# Nanobody design against a bacterial putative PAS/PAC sensor protein

Target, a putative PAS/PAC sensor protein from bacteria: MTKAAMKTLSDMKQETDVPVVITDEQGFVTYVNDRFTSVFGWSMAEINGQIITVVIPEGFHAPHHLGFSRFLSTENSTILNHPLHLVGITKDGLEIQAEHLIMAEKHQGEWVFMAMLRPL

Starting nanobody (VHH), numbered sequentially rather than by an antibody scheme: QVQLQESGGGLVQAGDSLRLSCAASGRISSNYIVGWFRQAPGKEREFVAASVYKDFYADSVKGRFTISRNNAKNTVYLQMNSLKPEDTAVYYCVAVPVFGFNDVNDADDYDYWGQGTQVTVSS

Here is the predicted structure of the unmutated complex.
Amino acid sequence: MTKAAMKTLSDMKQETDVPVVITDEQGFVTYVNDRFTSVFGWSMAEINGQIITVVIPEGFHAPHHLGFSRFLSTENSTILNHPLHLVGITKDGLEIQAEHLIMAEKHQGEWVFMAMLRPL
Amino acid sequence: QVQLQESGGGLVQAGDSLRLSCAASGRISSNYIVGWFRQAPGKEREFVAASVYKDFYADSVKGRFTISRNNAKNTVYLQMNSLKPEDTAVYYCVAVPVFGFNDVNDADDYDYWGQGTQVTVSS
């Protein structure tokens, strides 16, 4: 059985065909690629420093905040690094069904969160 | 708000089968992790099964229990075969939105819980 290679932060910053977003440990956006901008409508300048929930439907904000906080405390997840079909929100409020691959790396004691968001 | 209602519990003998159903209000079929936890008297809530991109099972139930969904009916099922006395517990249907950081084994990760249905397996 072949497991897909784990993508690194460097790999994510080199991705050009699939929307990519990267956040710091607190969930504030630090990077998006051009494909993300094309699909979700946020330029890097606009979304940098914004909380990641701006791309998540409003009804999921509270559960997302709780789940994020639990992960930081426990550092346990069973579904990171696996493709998930989730809904994202564009800048204009359009819901997009996308395949999310969500990953986390620890750099110098702090988490970096990364997602590839392939539109379906 | 998601509301969950379990049914199908009861008293059975060891070796019997039961099928639990969980009816959900609101739409949970594609955007939620759904699952089952159980609690025996005096014990902590124990993970049983969950469905996300695949089905997850506690080691104690693998090969005997099967989680499934009927999207048209907005219903989750737990088929329990080869029941043992140690399966005796209140069974809870659970749900939480998928957001990527979920730990399906952790009861604290689930925001929505049903009232529970009693399963009693006699020797």

All structures and outcomes here are computed predictions, not experimental measurements.

## Trial 1: Y53D, F56Y, G100S

With Y53D, F56Y and G100S, predicted binding is weaker than for the starting nanobody, which remains the working design. In CDR2, Tyr53 originally lies against the target's Ile79, His82 and Leu84 and hydrogen-bonds to His82, while the nanobody's Phe56 and Gly100 only graze the surface. The variant has no reliable pose, so its contacts cannot explain the loss.

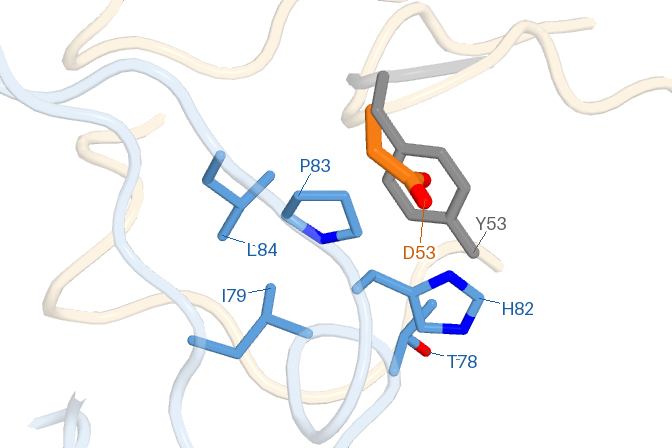
Y53D by target Ile79, His82 and Leu84, with the old side chain gray, the new one orange and target residues blue. These views use one predicted model apiece and draw its polar contacts as dashes; the text counts only contacts that most of the models share.

## Trial 2: P97L, N102L, D109E

The CDR3 mutations P97L, N102L and D109E weaken predicted binding. Leu97 adds target His64 to the proline's contacts with Phe60 and Pro63, and Glu109 keeps the salt bridge to target Arg70. Leu102 retains backbone hydrogen bonds to target Thr78 but gives up Ser77 and Ile79. The nanobody's Val52 and Phe101 also lose hydrophobic contacts, so poorer packing may be responsible.

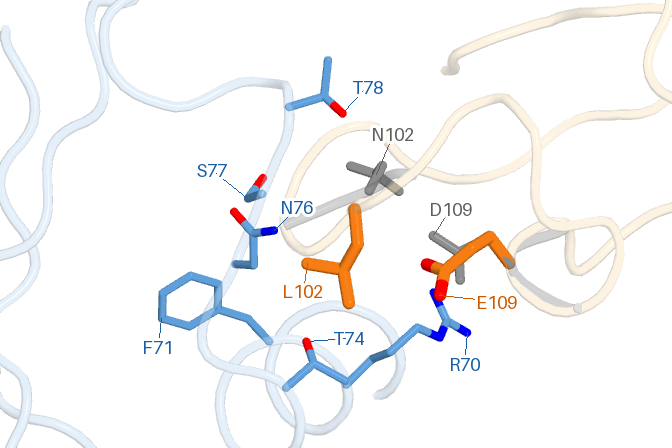
N102L and D109E near target Arg70, Ser77 and Thr78, with the old binder laid onto the new pose.

## Trial 3: S30I, V52Y, D109N

Predicted binding is weaker after S30I, V52Y and D109N. In CDR1, Ile30 reaches target His85, Leu86, Val87 and Gln97, where serine only brushed His85. Tyr52 hydrogen-bonds to target Thr78 and the Ile79 backbone, where valine simply touched Ile79. However, neutral Asn109 loses the salt bridge to target Arg70 and the pose shifts, which may outweigh the gains.

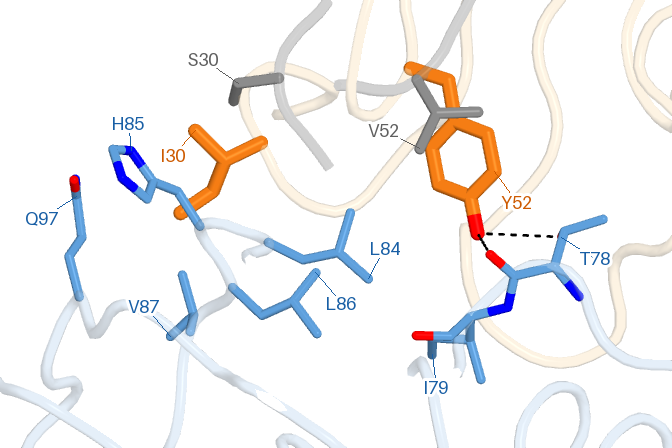
V52Y and S30I with target Thr78, Ile79 and Leu84 through Val87.

## Trial 4: N31W, Y53H, P97I

Combining N31W, Y53H and P97I makes predicted binding much weaker. In the working design, Asn31 and Pro97 both rest on target Phe60, and Tyr53 covers target His82 and Leu84. Larger side chains might crowd Phe60, but without a dependable pose the cause stays open.

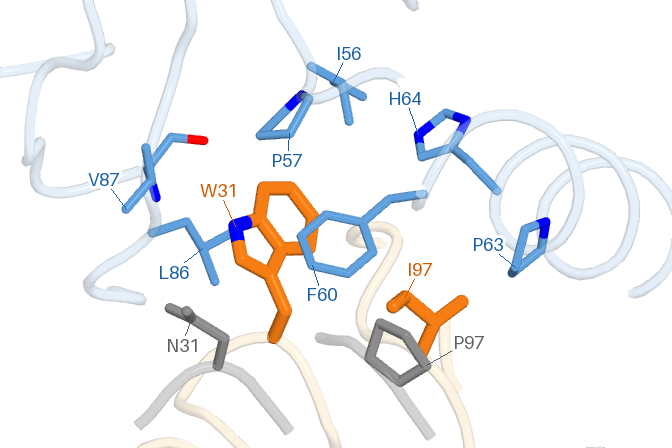
N31W and P97I around target Phe60, Pro63 and Leu86.

## Trial 5: F101D

F101D alone gives weaker predicted binding. The nanobody's Phe101 sits in a hydrophobic cluster formed by target Phe68, Phe71, Leu80, Ile102 and Phe113. Aspartate trades all of this for a hydrogen bond to target Thr78, and the pose shifts. In this version of CDR3, the polar contact apparently cannot make up for the lost ring.

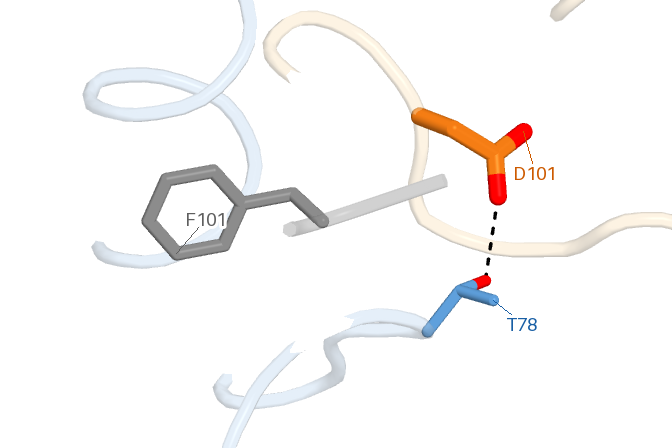
F101D beside target Thr78, with the old binder laid onto the new pose.

## Trial 6: Y53L, D103E, D111E

Y53L, D103E and D111E together leave predicted binding weaker. Leu53 lies along target Pro83, Leu84 and His85, losing the tyrosine's hold on His82 and Ile79. Glu103 moves from target Asn76 to hydrogen-bond with Ser77 and Thr78, while Glu111 drops the salt bridge to target Arg70. Either loss could contribute.

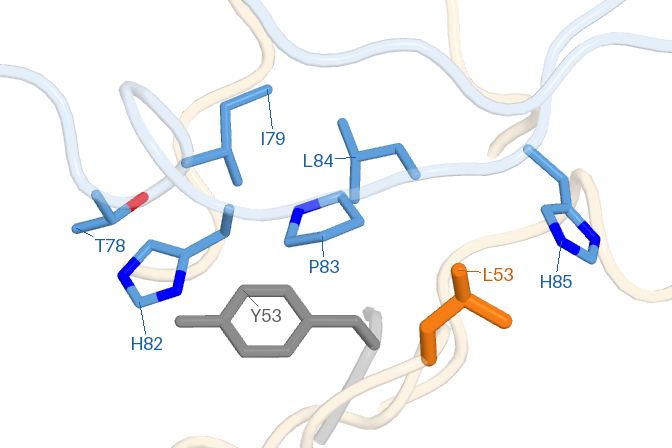
Y53L with target Ile79 and His82 through His85.

## Trial 7: F56P, P97T, D103Q

Predicted binding falls sharply with F56P, P97T and D103Q. Beforehand, the nanobody's Phe56 makes only marginal contact, Pro97 rests on target Phe60 and Pro63, and Asp103 touches target Asn76. Adding one proline and removing another could disturb loop shape, though the pose is too uncertain to tell.

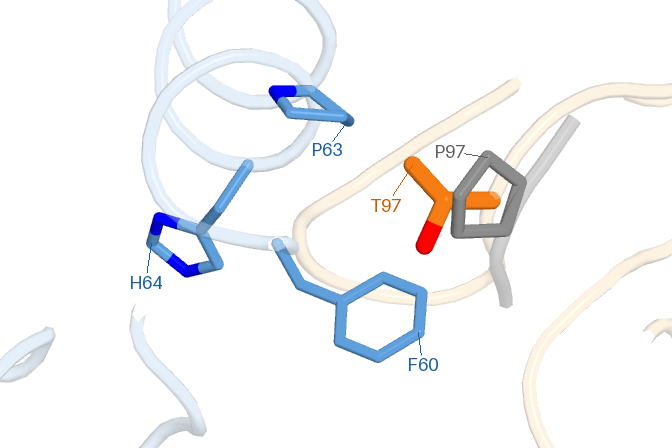
P97T near target Phe60, Pro63 and His64.

## Trial 8: F99W, G100A, N102A

F99W, G100A and N102A make predicted binding stronger, and all three enter the working design. Phe99 lay along the target helix at Pro63, His64 and Gly67. The larger Trp99 spans target Ile56, Phe60, His64, Leu86, His100 and Ile102, from loop and helix across to the strands.

Ala100 touches target Pro63 and hydrogen-bonds through its backbone to Arg70, where glycine made only glancing contacts. Ala102 keeps the backbone pairing with target Thr78. Burying the indole in a largely hydrophobic site is a plausible source of the gain, but no mutation is isolated here.

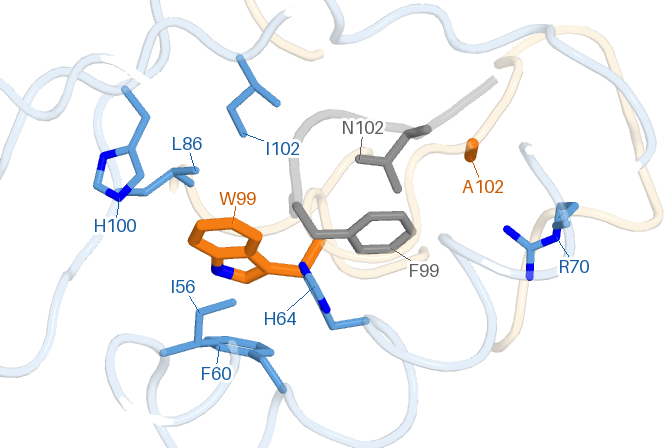
F99W and N102A with target Ile56, Phe60, His64, Leu86, His100 and Ile102.

## Trial 9: P97E, V98G, F101L

Against the new working design, P97E, V98G and F101L weaken predicted binding. Glu97 still meets target Phe60 and Pro63, and Leu101 still finds hydrophobic partners, including target Phe68 and Leu80. Gly98 has no side chain to replace valine's packing on target Ile79 and Leu86, and the nanobody's Trp99 loses target Phe60 and Ile102. This suggests a less well seated CDR3.

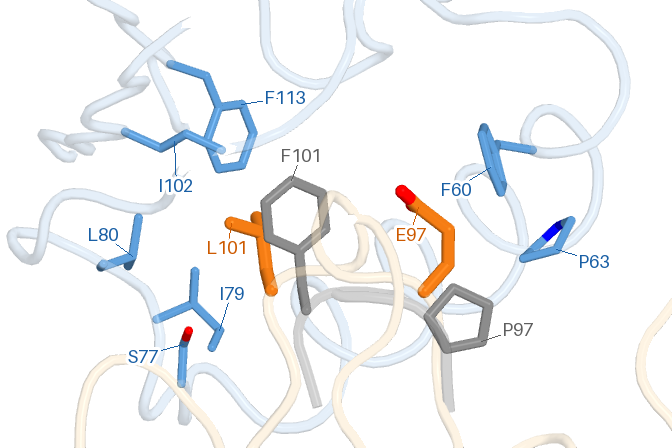
F101L and P97E with target Phe60, Pro63, Leu80, Ile102 and Phe113.

## Trial 10: N31M, F101Q, D103L

Predicted binding is stronger with N31M, F101Q and D103L, which are carried forward. Met31 keeps asparagine's contacts with target Phe60 and Leu86 and extends to Val87. Gln101 gives up the ring's packing on target Phe68, Leu80 and Ile102, and hydrogen-bonds to Ser77 and the backbones of Gly67 and Thr78. Leu103 leaves target Asn76 and finds no lasting partner.

The nanobody's Trp99 also gains target Pro63 and Ile79. Fuller packing and the new hydrogen bonds may both help.

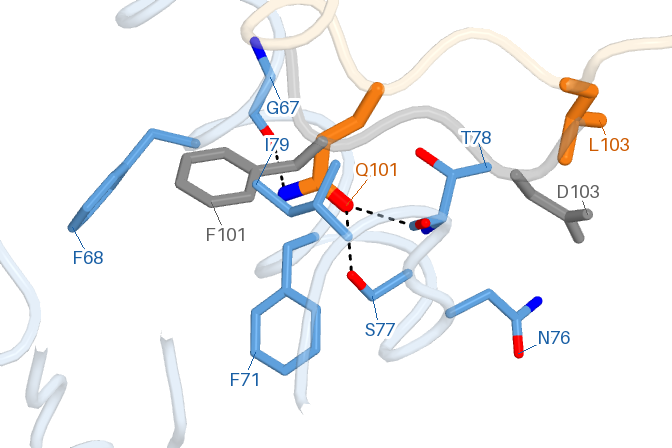
F101Q and D103L near target Gly67, Asn76, Ser77, Thr78 and Ile79.

## Trial 11: Q101D

Q101D strengthens predicted binding and joins the working design. The shorter Asp101 lets go of target Gly67 and concentrates on one loop, hydrogen-bonding to Ser77 and the backbones of Thr78 and Ile79. A carboxylate is well suited to accepting bonds from hydroxyl and backbone NH groups.

The same residue weakened predicted binding in trial 5, but there it replaced a well-packed phenylalanine amid different neighbors. The intervening mutations, perhaps Trp99 among them, seem to let aspartate fit this loop.

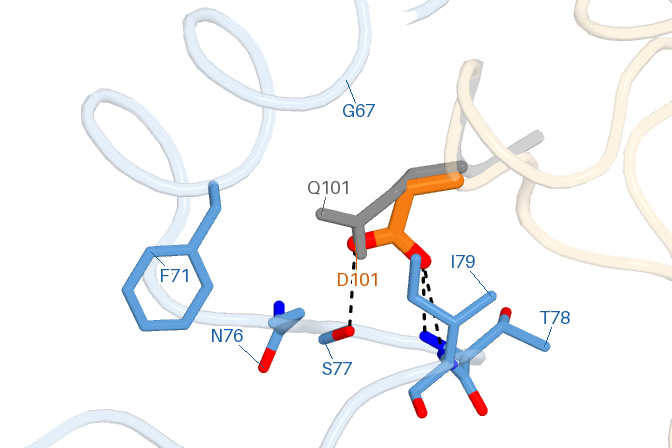
Q101D with target Gly67, Ser77, Thr78 and Ile79.

## Trial 12: P97I

On its own, P97I results in weaker predicted binding. Isoleucine touches target Phe60 and Pro63 just as proline does, but the nanobody's Tyr32 loses Phe60 and its Ala100 loses Pro63. Proline's rigid ring may position the surrounding residues, which would fit the weaker prediction for every variant that replaces it.

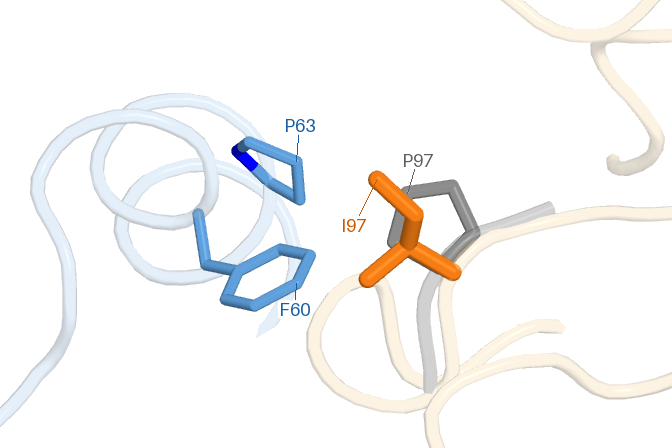
P97I against target Phe60 and Pro63.

## Trial 13: S30D, I33S, D101F

S30D, I33S and D101F produce far weaker predicted binding. Asp30 loses serine's hydrogen bond to the backbone of target His85, while nanobody position 33 has no stable contact before or after. The restored Phe101 touches only target Ile79, neither keeping aspartate's hydrogen bonds nor regaining its original hydrophobic cluster. The nanobody adopts a different pose, possibly because these polar anchors are gone.

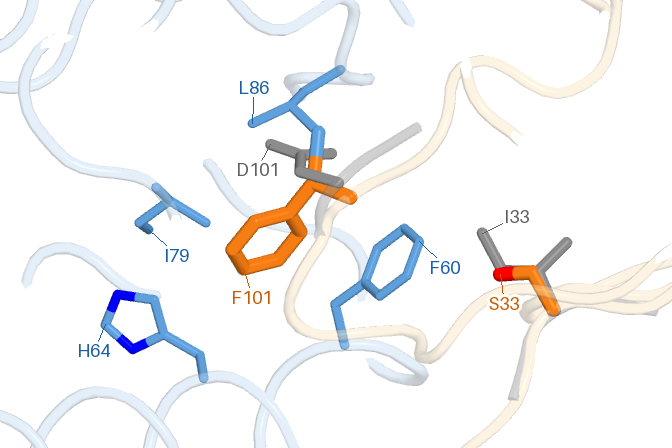
D101F and I33S with target Phe60, His64, Ile79 and Leu86, the old binder laid onto the new pose.

## Trial 14: V98A, D101A, A102F

Predicted binding is much weaker for V98A, D101A and A102F. Ala98 hardly reaches target Leu84 and Leu86, which valine covered, and Ala101 loses the hydrogen bonds to the target's Ser77–Ile79 loop. Phe102 keeps its backbone link to target Thr78 and adds packing on Ser77. That seems little compensation, especially as the nanobody's Trp99 also loses target Pro63 and Ile79.

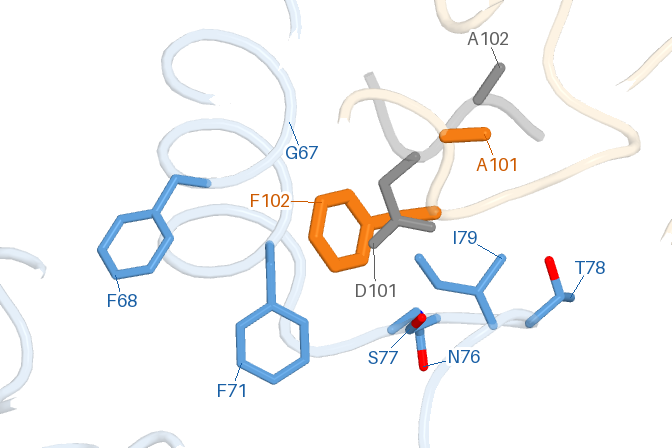
D101A and A102F by target Ser77, Thr78 and Ile79.

## Trial 15: W99R, D101N, D109A

With W99R, D101N and D109A, predicted binding drops steeply. The mutations put a charge where Trp99 filled a largely hydrophobic site, neutralize Asp101, and remove Asp109's salt bridge to target Arg70. Any of these could be costly, and no trustworthy pose emerges to separate them.

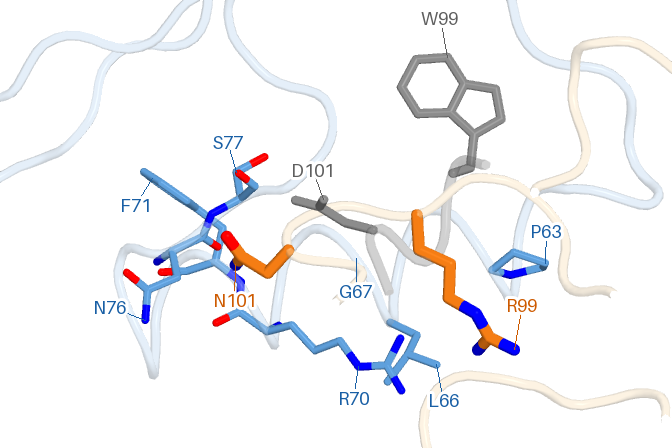
W99R and D101N near target Pro63, Gly67, Arg70 and Ser77, with the variant laid onto the earlier design's pose.

## Trial 16: Y32L, P97G, D101E

Y32L, P97G and D101E also give much weaker predicted binding. The nanobody's Tyr32 and Pro97 both rested on target Phe60. Glycine may loosen CDR3, and glutamate may be too long for aspartate's place by target Ser77, but the model settles on no clear pose to support either idea.

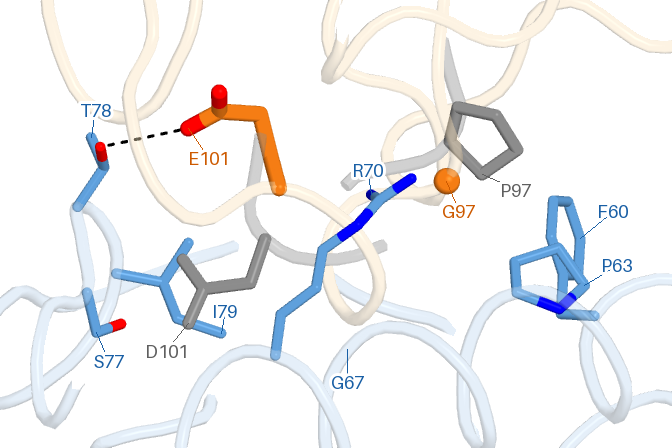
D101E and P97G with target Phe60, Pro63, Ser77, Thr78 and Ile79.

## Trial 17: Y53F

Y53F leaves predicted binding essentially unchanged, and the working design keeps Tyr53. Phenylalanine covers the same target residues, Thr78, His82 and Leu84, without the hydrogen bond to His82. The ring therefore appears to matter more than its hydroxyl.

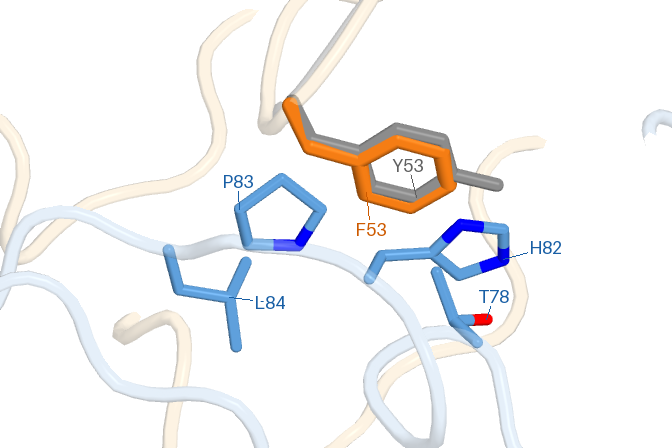
Y53F with target Thr78, His82 and Leu84.

## Trial 18: M31F

Predicted binding weakens with M31F. Phe31 meets target Phe60, Leu86 and Val87 as methionine does, so its own contacts do not explain the result. The nanobody's Trp99 loses target Ile79, suggesting that the stiffer, bulkier ring disturbs nearby packing.

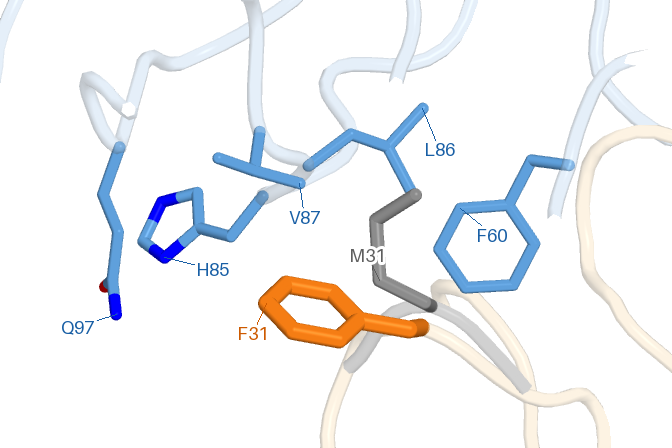
M31F with target Phe60, Leu86 and Val87.

## Resulting design

The best design is the working design from trial 11, carrying N31M, F99W, G100A, F101D, N102A and D103L. Its predicted binding is much stronger than that of the starting nanobody, and its interface is modelled with confidence.

Sequence: QVQLQESGGGLVQAGDSLRLSCAASGRISSMYIVGWFRQAPGKEREFVAASVYKDFYADSVKGRFTISRNNAKNTVYLQMNSLKPEDTAVYYCVAVPVWADALVNDADDYDYWGQGTQVTVSS

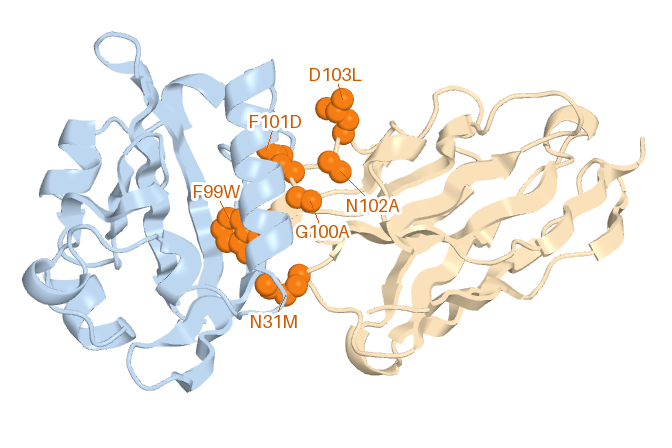
The whole final complex, with the target pale blue, the binder pale orange and side chains that differ from the start as orange spheres.

## What this target wants from a binder

The predictions favor a CDR3 that pairs hydrophobic packing with well-placed polar contacts. Nanobody Trp99 supplies a large aromatic group amid target Ile56, Phe60, His64, Ile79, Leu86 and Ile102. Beside it, rigid Pro97 rests on target Phe60 and Pro63, and Val98 covers Leu84 and Leu86. With Trp99, Ala100 and Ala102 in place, the best design uses the short, acidic Asp101 to hydrogen-bond to the target's Ser77–Ile79 loop, although aspartate is disfavored there in the starting nanobody. Asp109 supplies a negative charge for target Arg70.

Around this core, the predictions favor flexible methionine over phenylalanine at nanobody position 31 and accept either tyrosine or phenylalanine at 53. Ser30 holds the backbone of target His85, and Tyr32 adds packing on target Phe60.

The clearest changes to avoid are isoleucine at 97 and phenylalanine at 31, each of which weakens predicted binding alone. Shrinking Val98, putting a charge at 99, replacing Asp101 or neutralizing Asp109 also looks unfavorable, though that evidence comes mostly from combined mutations. New contacts are no guarantee of stronger predicted binding when neighboring residues lose theirs.